# Mutating a minibinder against a pyrin domain-containing protein

The target was a pyrin domain-containing protein from Echeneis naucrates.

Target sequence: MAAPKEILLQKLQDLGKEEFETFKWYLQNQEDFQRIPKSQLENADRLITVDLMVRTYSRKFIEVAKVDLVKMNRNDLVEDLPDFSTQIREQTRNNHQTRRHL

Starting binder: SKNFKLNKVVLRIVIILIFRNYFGDPDFKISLDELKEARKILEEKYKEIAKEGGDGSNLAKNYAELIKIIKAAIKEKEKKQQ

All structures and binding effects here were computed rather than measured, and would need confirming by experiment.

## L59->R/E65->S

In the binder's third helix, L59 rested against target I48, and E65 grazed target R55. In this binder, L59->R/E65->S sharply reduced predicted binding. The mutant could not be placed reliably on the target. A charged arginine may have suited the nonpolar I48 poorly, though the serine could also have contributed.

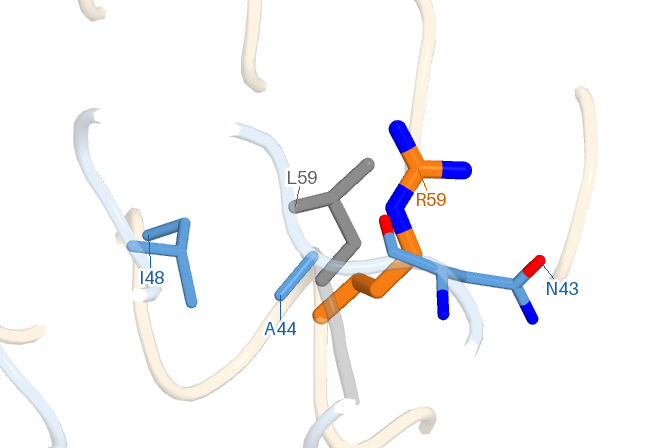
Binder L59->R near target N43, A44 and I48, with the old side chain gray, the new one orange and target residues blue. These views use one predicted model apiece and draw its polar contacts as dashes; some don't hold up in repeat predictions, and the text doesn't count them.

## I15->S/F23->D

On the binder's first helix, I15 touched target K5, L9, L47 and V50, while F23 lay against target V54, S58 and R59. Predicted affinity following I15->S/F23->D turned out lower, with no well-defined complex. Making both side chains small and polar probably sacrificed hydrophobic burial.

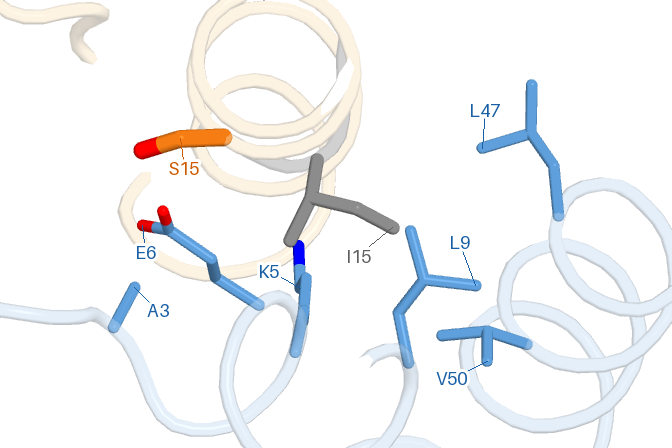
Binder I15->S among target K5, E6, L9, L47 and V50.

## I16->V/Y63->F/L66->P

Binder I16 only brushed target K5. Binder Y63 hydrogen-bonded to target D45 and leaned on I48, and binder L66 met target L47. The I16->V/Y63->F/L66->P mutant was dropped, as it was predicted to bind far worse. Its position was uncertain, but proline could have disrupted the third helix, and phenylalanine lacked the hydroxyl to bond with D45.

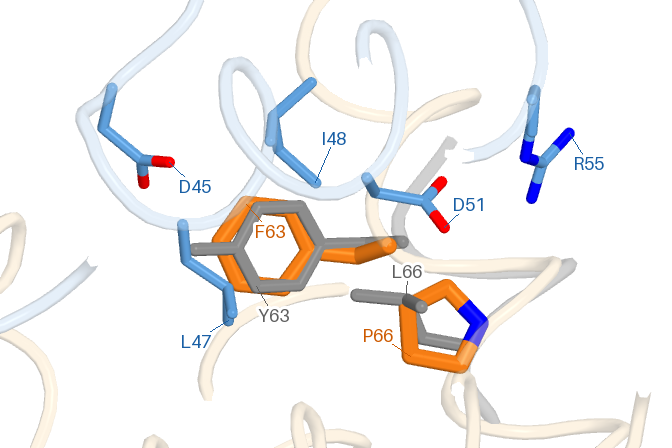
Binder Y63->F/L66->P laid onto the earlier pose, near target D45, L47, I48 and D51.

## R12->N/F19->Y/Y22->D

Binder R12 formed a salt bridge with target E6, F19 sat against target K5, F61 and F84, and Y22 touched target V54 and hydrogen-bonded to R55. In silico, the R12->N/F19->Y/Y22->D mutant's affinity declined relative to the working design. No convincing arrangement emerged. Losing the charge pair and the ring at position 22 were both plausible costs.

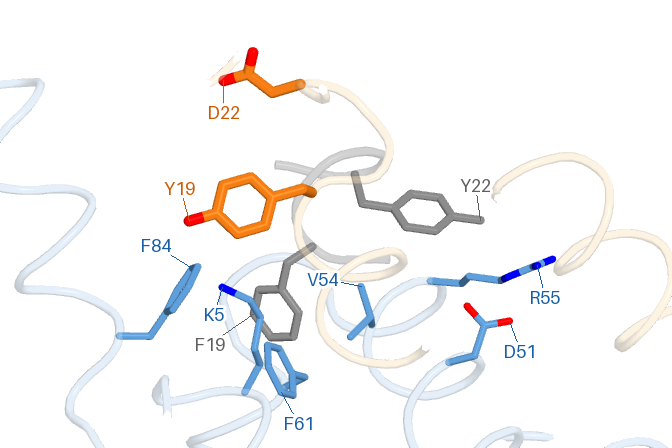
Binder F19->Y/Y22->D laid onto the earlier pose, near target K5, V54, R55, F61 and F84.

## F19->W/N62->F

This mutant enlarged binder F19, beside target K5, F61 and F84, and binder N62, which touched target I48. The complex bearing F19->W/N62->F was predicted to be much looser than with the working design. Its geometry was unresolved, although either bulkier side chain might have crowded the interface.

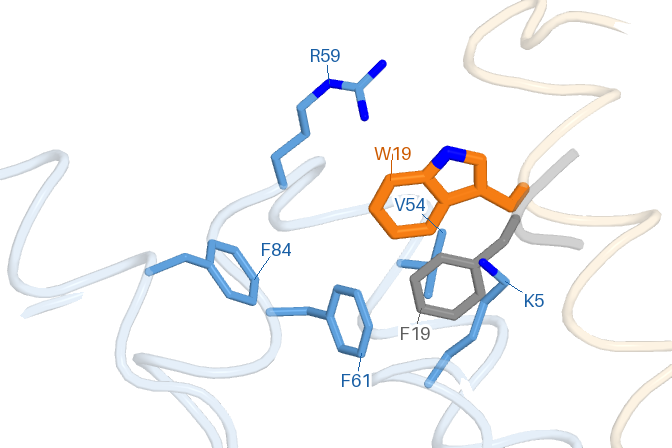
Binder F19->W beside target K5, V54, R59, F61 and F84.

## I15->V/F23->L

Here two binder residues shrank but stayed hydrophobic: I15, against target K5, L9, L47 and V50, and F23, against target V54, S58 and R59. Much tighter binding was computed for I15->V/F23->L, and it became the working design.

Binder L23 kept the phenylalanine's partners, V15 retained only target K5, and binder L59 eased away from target I48. These sparser contacts did not explain the gain. Smaller nonpolar side chains may have let the first helix seat better, but neither mutation was tested alone.

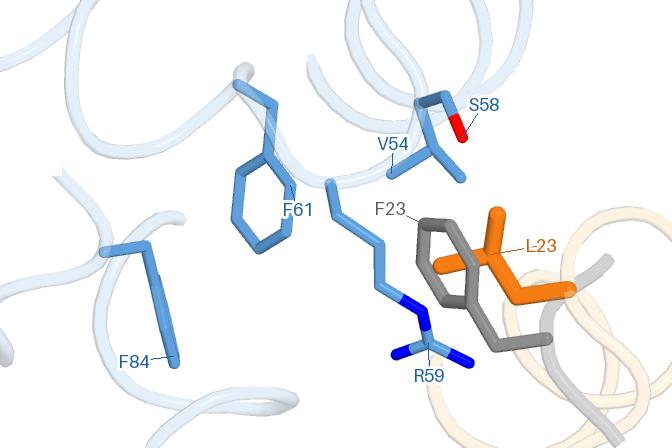
Binder F23->L beside target V54, S58, R59, F61 and F84.

## F19->Q/Y22->H

Binder F19 now touched target K5, V54 and F61, while Y22 still met target V54 and hydrogen-bonded to R55. In this binder, F19->Q/Y22->H greatly reduced predicted binding. There was no dependable model of the complex, but glutamine and histidine probably covered the nonpolar surface around target V54 and F61 less well.

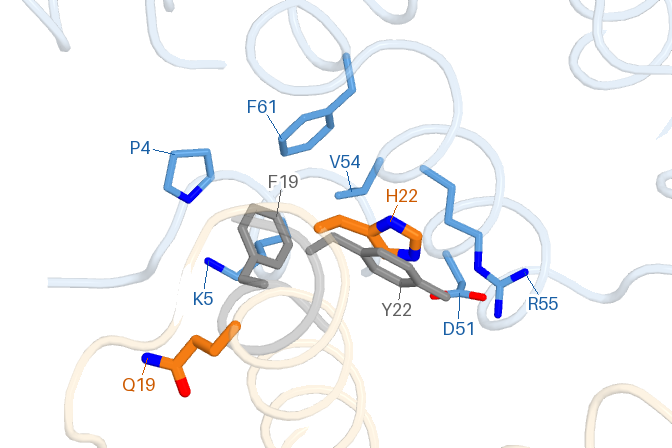
Binder F19->Q/Y22->H near target K5, D51, V54, R55 and F61.

## I16->L/G53->Y/L66->Y

Binder I16 skimmed target K5, G53 in the binder's second helix had no consistent target partner, and binder L66 lay against target L47 and I48. Modelled affinity following I16->L/G53->Y/L66->Y turned out far lower, without a settled binding mode. Tyrosine may have been too bulky at position 66, though the three effects could not be separated.

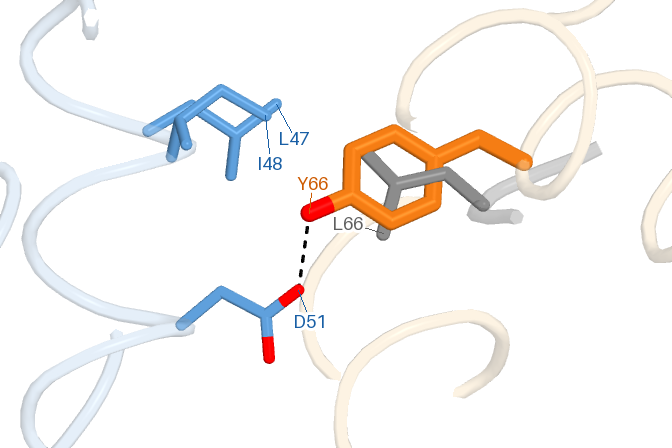
Binder L66->Y beside target L47, I48 and D51.

## K45->R/L59->A

Binder K45, in the second helix, made no lasting contact with the target, and L59 only lightly touched target N43, A44, D45 and I48. The K45->R/L59->A mutant was discarded, with much worse binding expected. It could not be positioned with any certainty. Such light contacts hardly explained the loss, so the leucine may also have supported the binder's own fold.

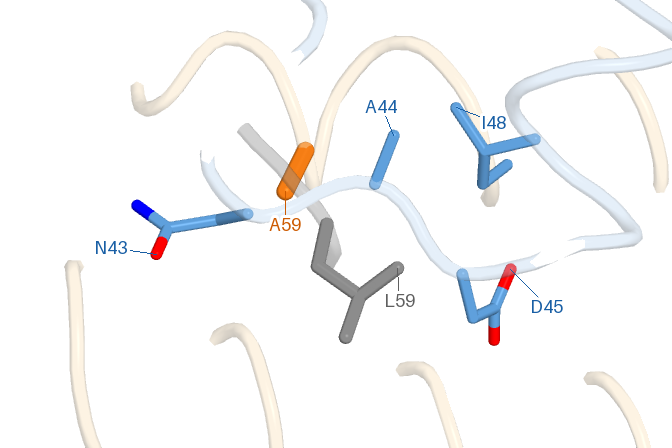
Binder L59->A near target N43, A44, D45 and I48.

## F4->A/Y46->H/G53->Y

None of these binder residues engaged the target consistently: F4 lay in a loop, and Y46 and G53 in the second helix. In silico, the F4->A/Y46->H/G53->Y mutant's affinity improved over the working design, and all three mutations were carried forward.

The new Y53 reached target N43, while binder A4 and H46 stayed off the interface. Binder L59 settled against target N43 and I48, and N62 gained a hydrogen bond to target R55, although binder Y63 lost a contact with target L47. The added ring plausibly extended the interface, but the other mutations could have helped indirectly.

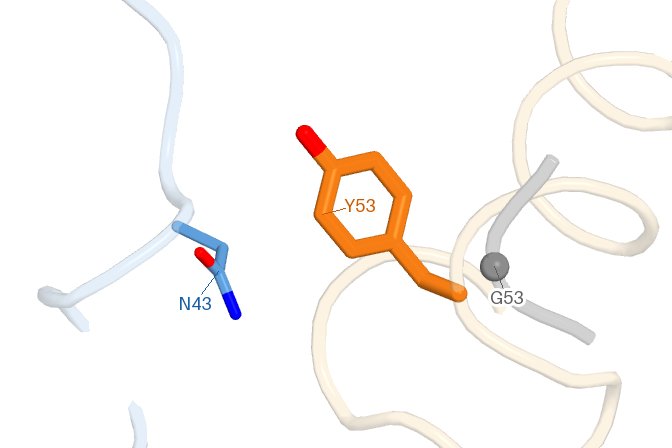
Binder G53->Y beside target N43.

## D25->W/L59->I

Binder D25, in a loop, formed salt bridges with target K5 and R59, and binder L59 touched target N43 and I48. The complex bearing D25->W/L59->I was predicted to be far looser than with the working design.

W25 spread across target K5, F84, I88 and Q91, but the salt bridges were gone, and I59 kept only target N43. The new surface apparently could not make up for the lost charge pairing, the lost I48 contact, or both.

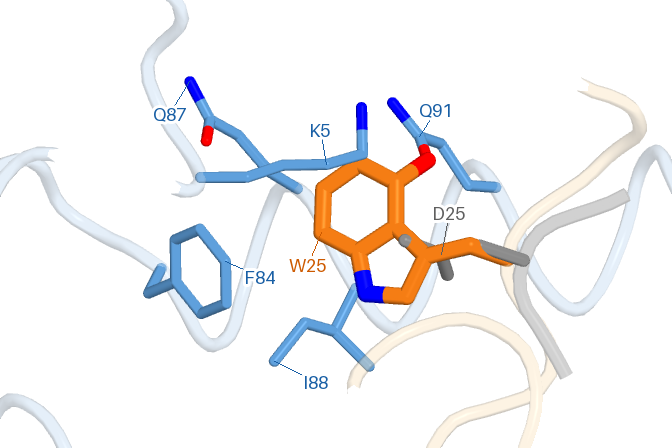
Binder D25->W near target K5, F84, I88 and Q91, with the old binder laid onto the new pose.

## F19->D/Y22->W/L66->K

Binder F19 contacted target K5, V54 and F61, Y22 contacted target V54 and R55, and L66 contacted target L47, I48 and D51. Much weaker binding was computed for F19->D/Y22->W/L66->K, and no clear placement emerged. Burying charges at positions 19 and 66 was probably costly, even with oppositely charged target residues nearby.

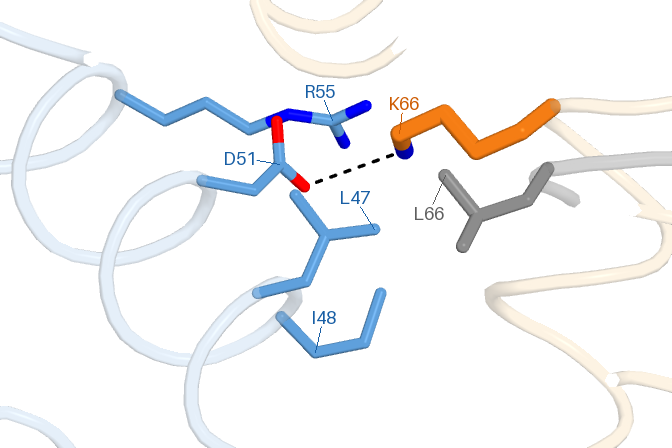
Binder L66->K near target L47, I48, D51 and R55.

## L11->E/K29->N

On the binder's first helix, L11 rested on target L9 and L47, while binder K29, in a loop, had no regular target partner. In this binder, L11->E/K29->N boosted predicted binding, and the mutant became the working design.

E11 still touched target L9, gave up L47 and hydrogen-bonded to target Q13. Binder N29 remained off the interface, and F19 lost contact with target V54. Glutamate may have suited this mixed surface, offering methylenes to the leucine and a carboxylate to the glutamine, though a contribution from K29->N could not be excluded.

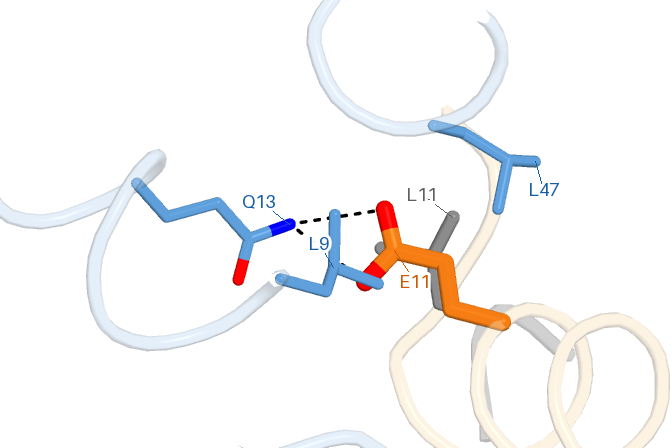
Binder L11->E beside target L9, Q13 and L47.

## Y22->R/D25->N/Y63->F

Binder Y22 lay along target R55, D25 paired with target K5, and Y63 touched target I48 and hydrogen-bonded to D45. Predicted affinity following Y22->R/D25->N/Y63->F turned out much lower. The new contacts could not be assigned, but the mutations removed the groups behind a salt bridge and a hydrogen bond, and arginine may have repelled target R55.

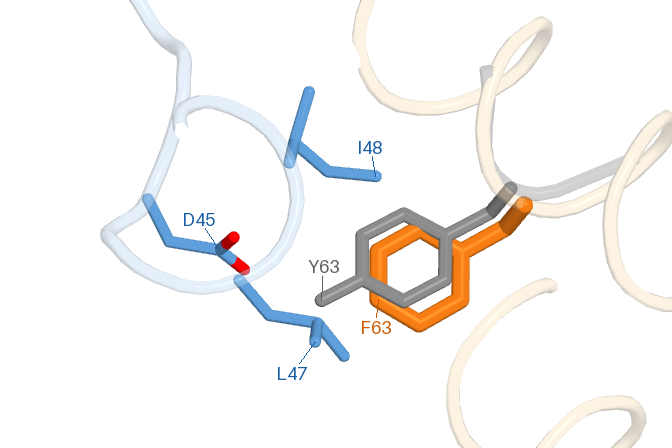
Binder Y63->F laid onto the earlier pose, near target D45, L47 and I48.

## K8->R/I16->L/L66->Y

Binder K8 and I16 made glancing contact with target Q13 and K5, respectively, while binder L66 sat against target I48 and D51. The K8->R/I16->L/L66->Y mutant was set aside, as it was expected to bind far worse. Its orientation on the target was unclear. The first two mutations were conservative and peripheral, which made the tyrosine the likelier cause.

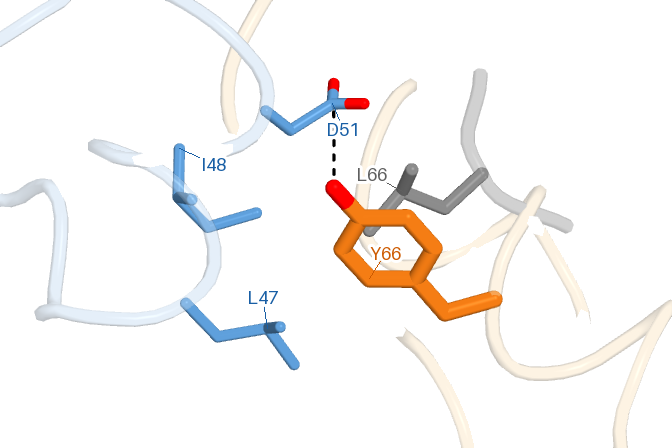
Binder L66->Y near target L47, I48 and D51.

## N62->H/L66->Y

Binder N62 and L66, a helical turn apart, both touched target I48. N62 also hydrogen-bonded to target R55, and L66 met target D51. The modelled complex bearing N62->H/L66->Y was likely much looser than with the working design. No trustworthy geometry resulted, perhaps because the rings could not fit around target I48.

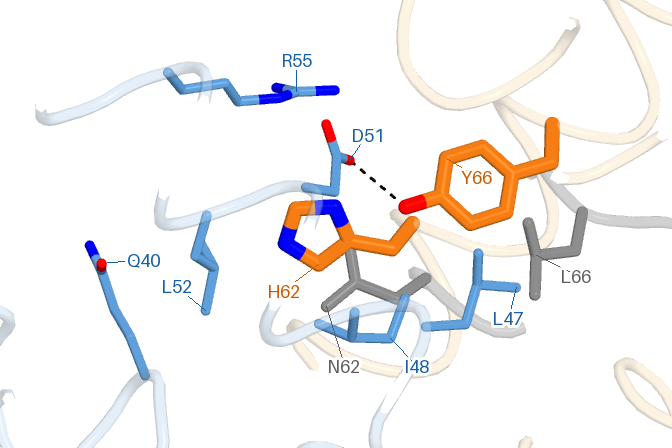
Binder N62->H/L66->Y near target Q40, L47, I48, D51 and R55.

## L66->Y/Q81->L

This mutant changed binder L66, against target I48 and D51, together with binder Q81, which lay near the chain's end without a stable target contact. Far weaker binding was computed for L66->Y/Q81->L, and the complex was poorly defined. Every mutant containing L66->Y had fared badly whatever accompanied it, suggesting too little room for tyrosine there.

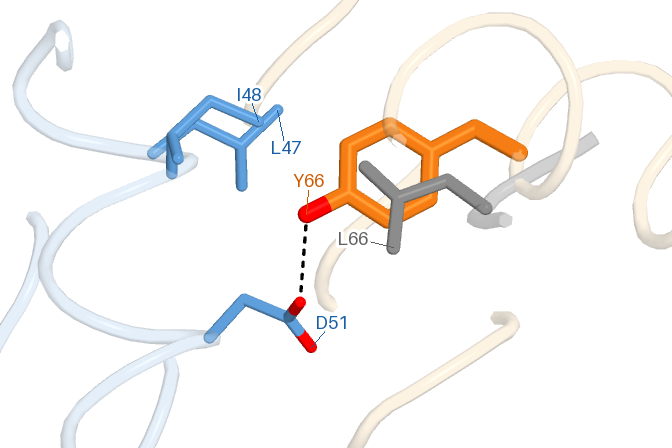
Binder L66->Y with target L47, I48 and D51.

## The final design

The best design carried I15->V/F23->L, F4->A/Y46->H/G53->Y and L11->E/K29->N, and was predicted to bind far better than the starting binder, with a confidently modelled interface.

Final sequence: SKNAKLNKVVERIVVILIFRNYLGDPDFNISLDELKEARKILEEKHKEIAKEYGDGSNLAKNYAELIKIIKAAIKEKEKKQQ

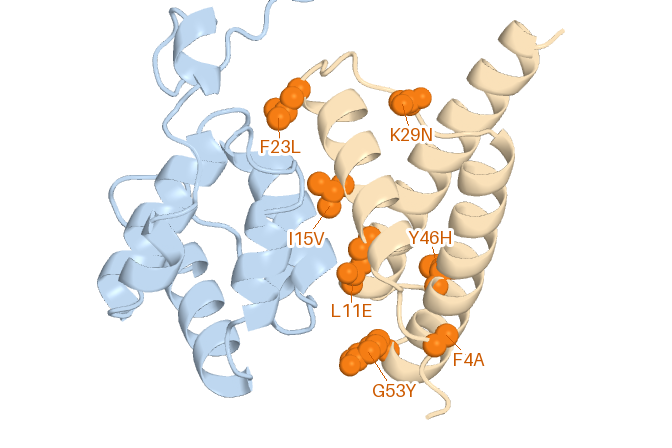
The whole final complex, with the target pale blue, the binder pale orange and side chains that differ from the start as orange spheres.

## What this target wants from a binder

The predictions favored an interface carried by the binder's first and third helices. On the first, they favored modest aliphatic side chains: V15 against target K5 and E6, and L23 against target V54, S58 and R59. Alongside these were the aromatics F19, against target K5 and F61, and Y22, against target R55. Binder V14 and I18 added packing but were never varied. On the third helix, binder L59, N62, Y63 and L66 gathered around target I48, and no mutant that changed any of them was favored.

Around this core, the preferred models paired polar groups: binder E11 with target Q13, D25 with target K5, N58 with target S39 and Q40, N62 with target R55, and the Y63 hydroxyl with target D45. Binder Y53 extended the contact to target N43.

The predictions argued most consistently against tyrosine at binder position 66. They also disfavored mutants with proline or lysine there, rings at 62, replacements for F19, Y22 or L59, small polar residues at 15 and 23, or loss of the D25 charge or Y63 hydroxyl. Because mutations always came in groups, each of these single-position preferences remained an inference.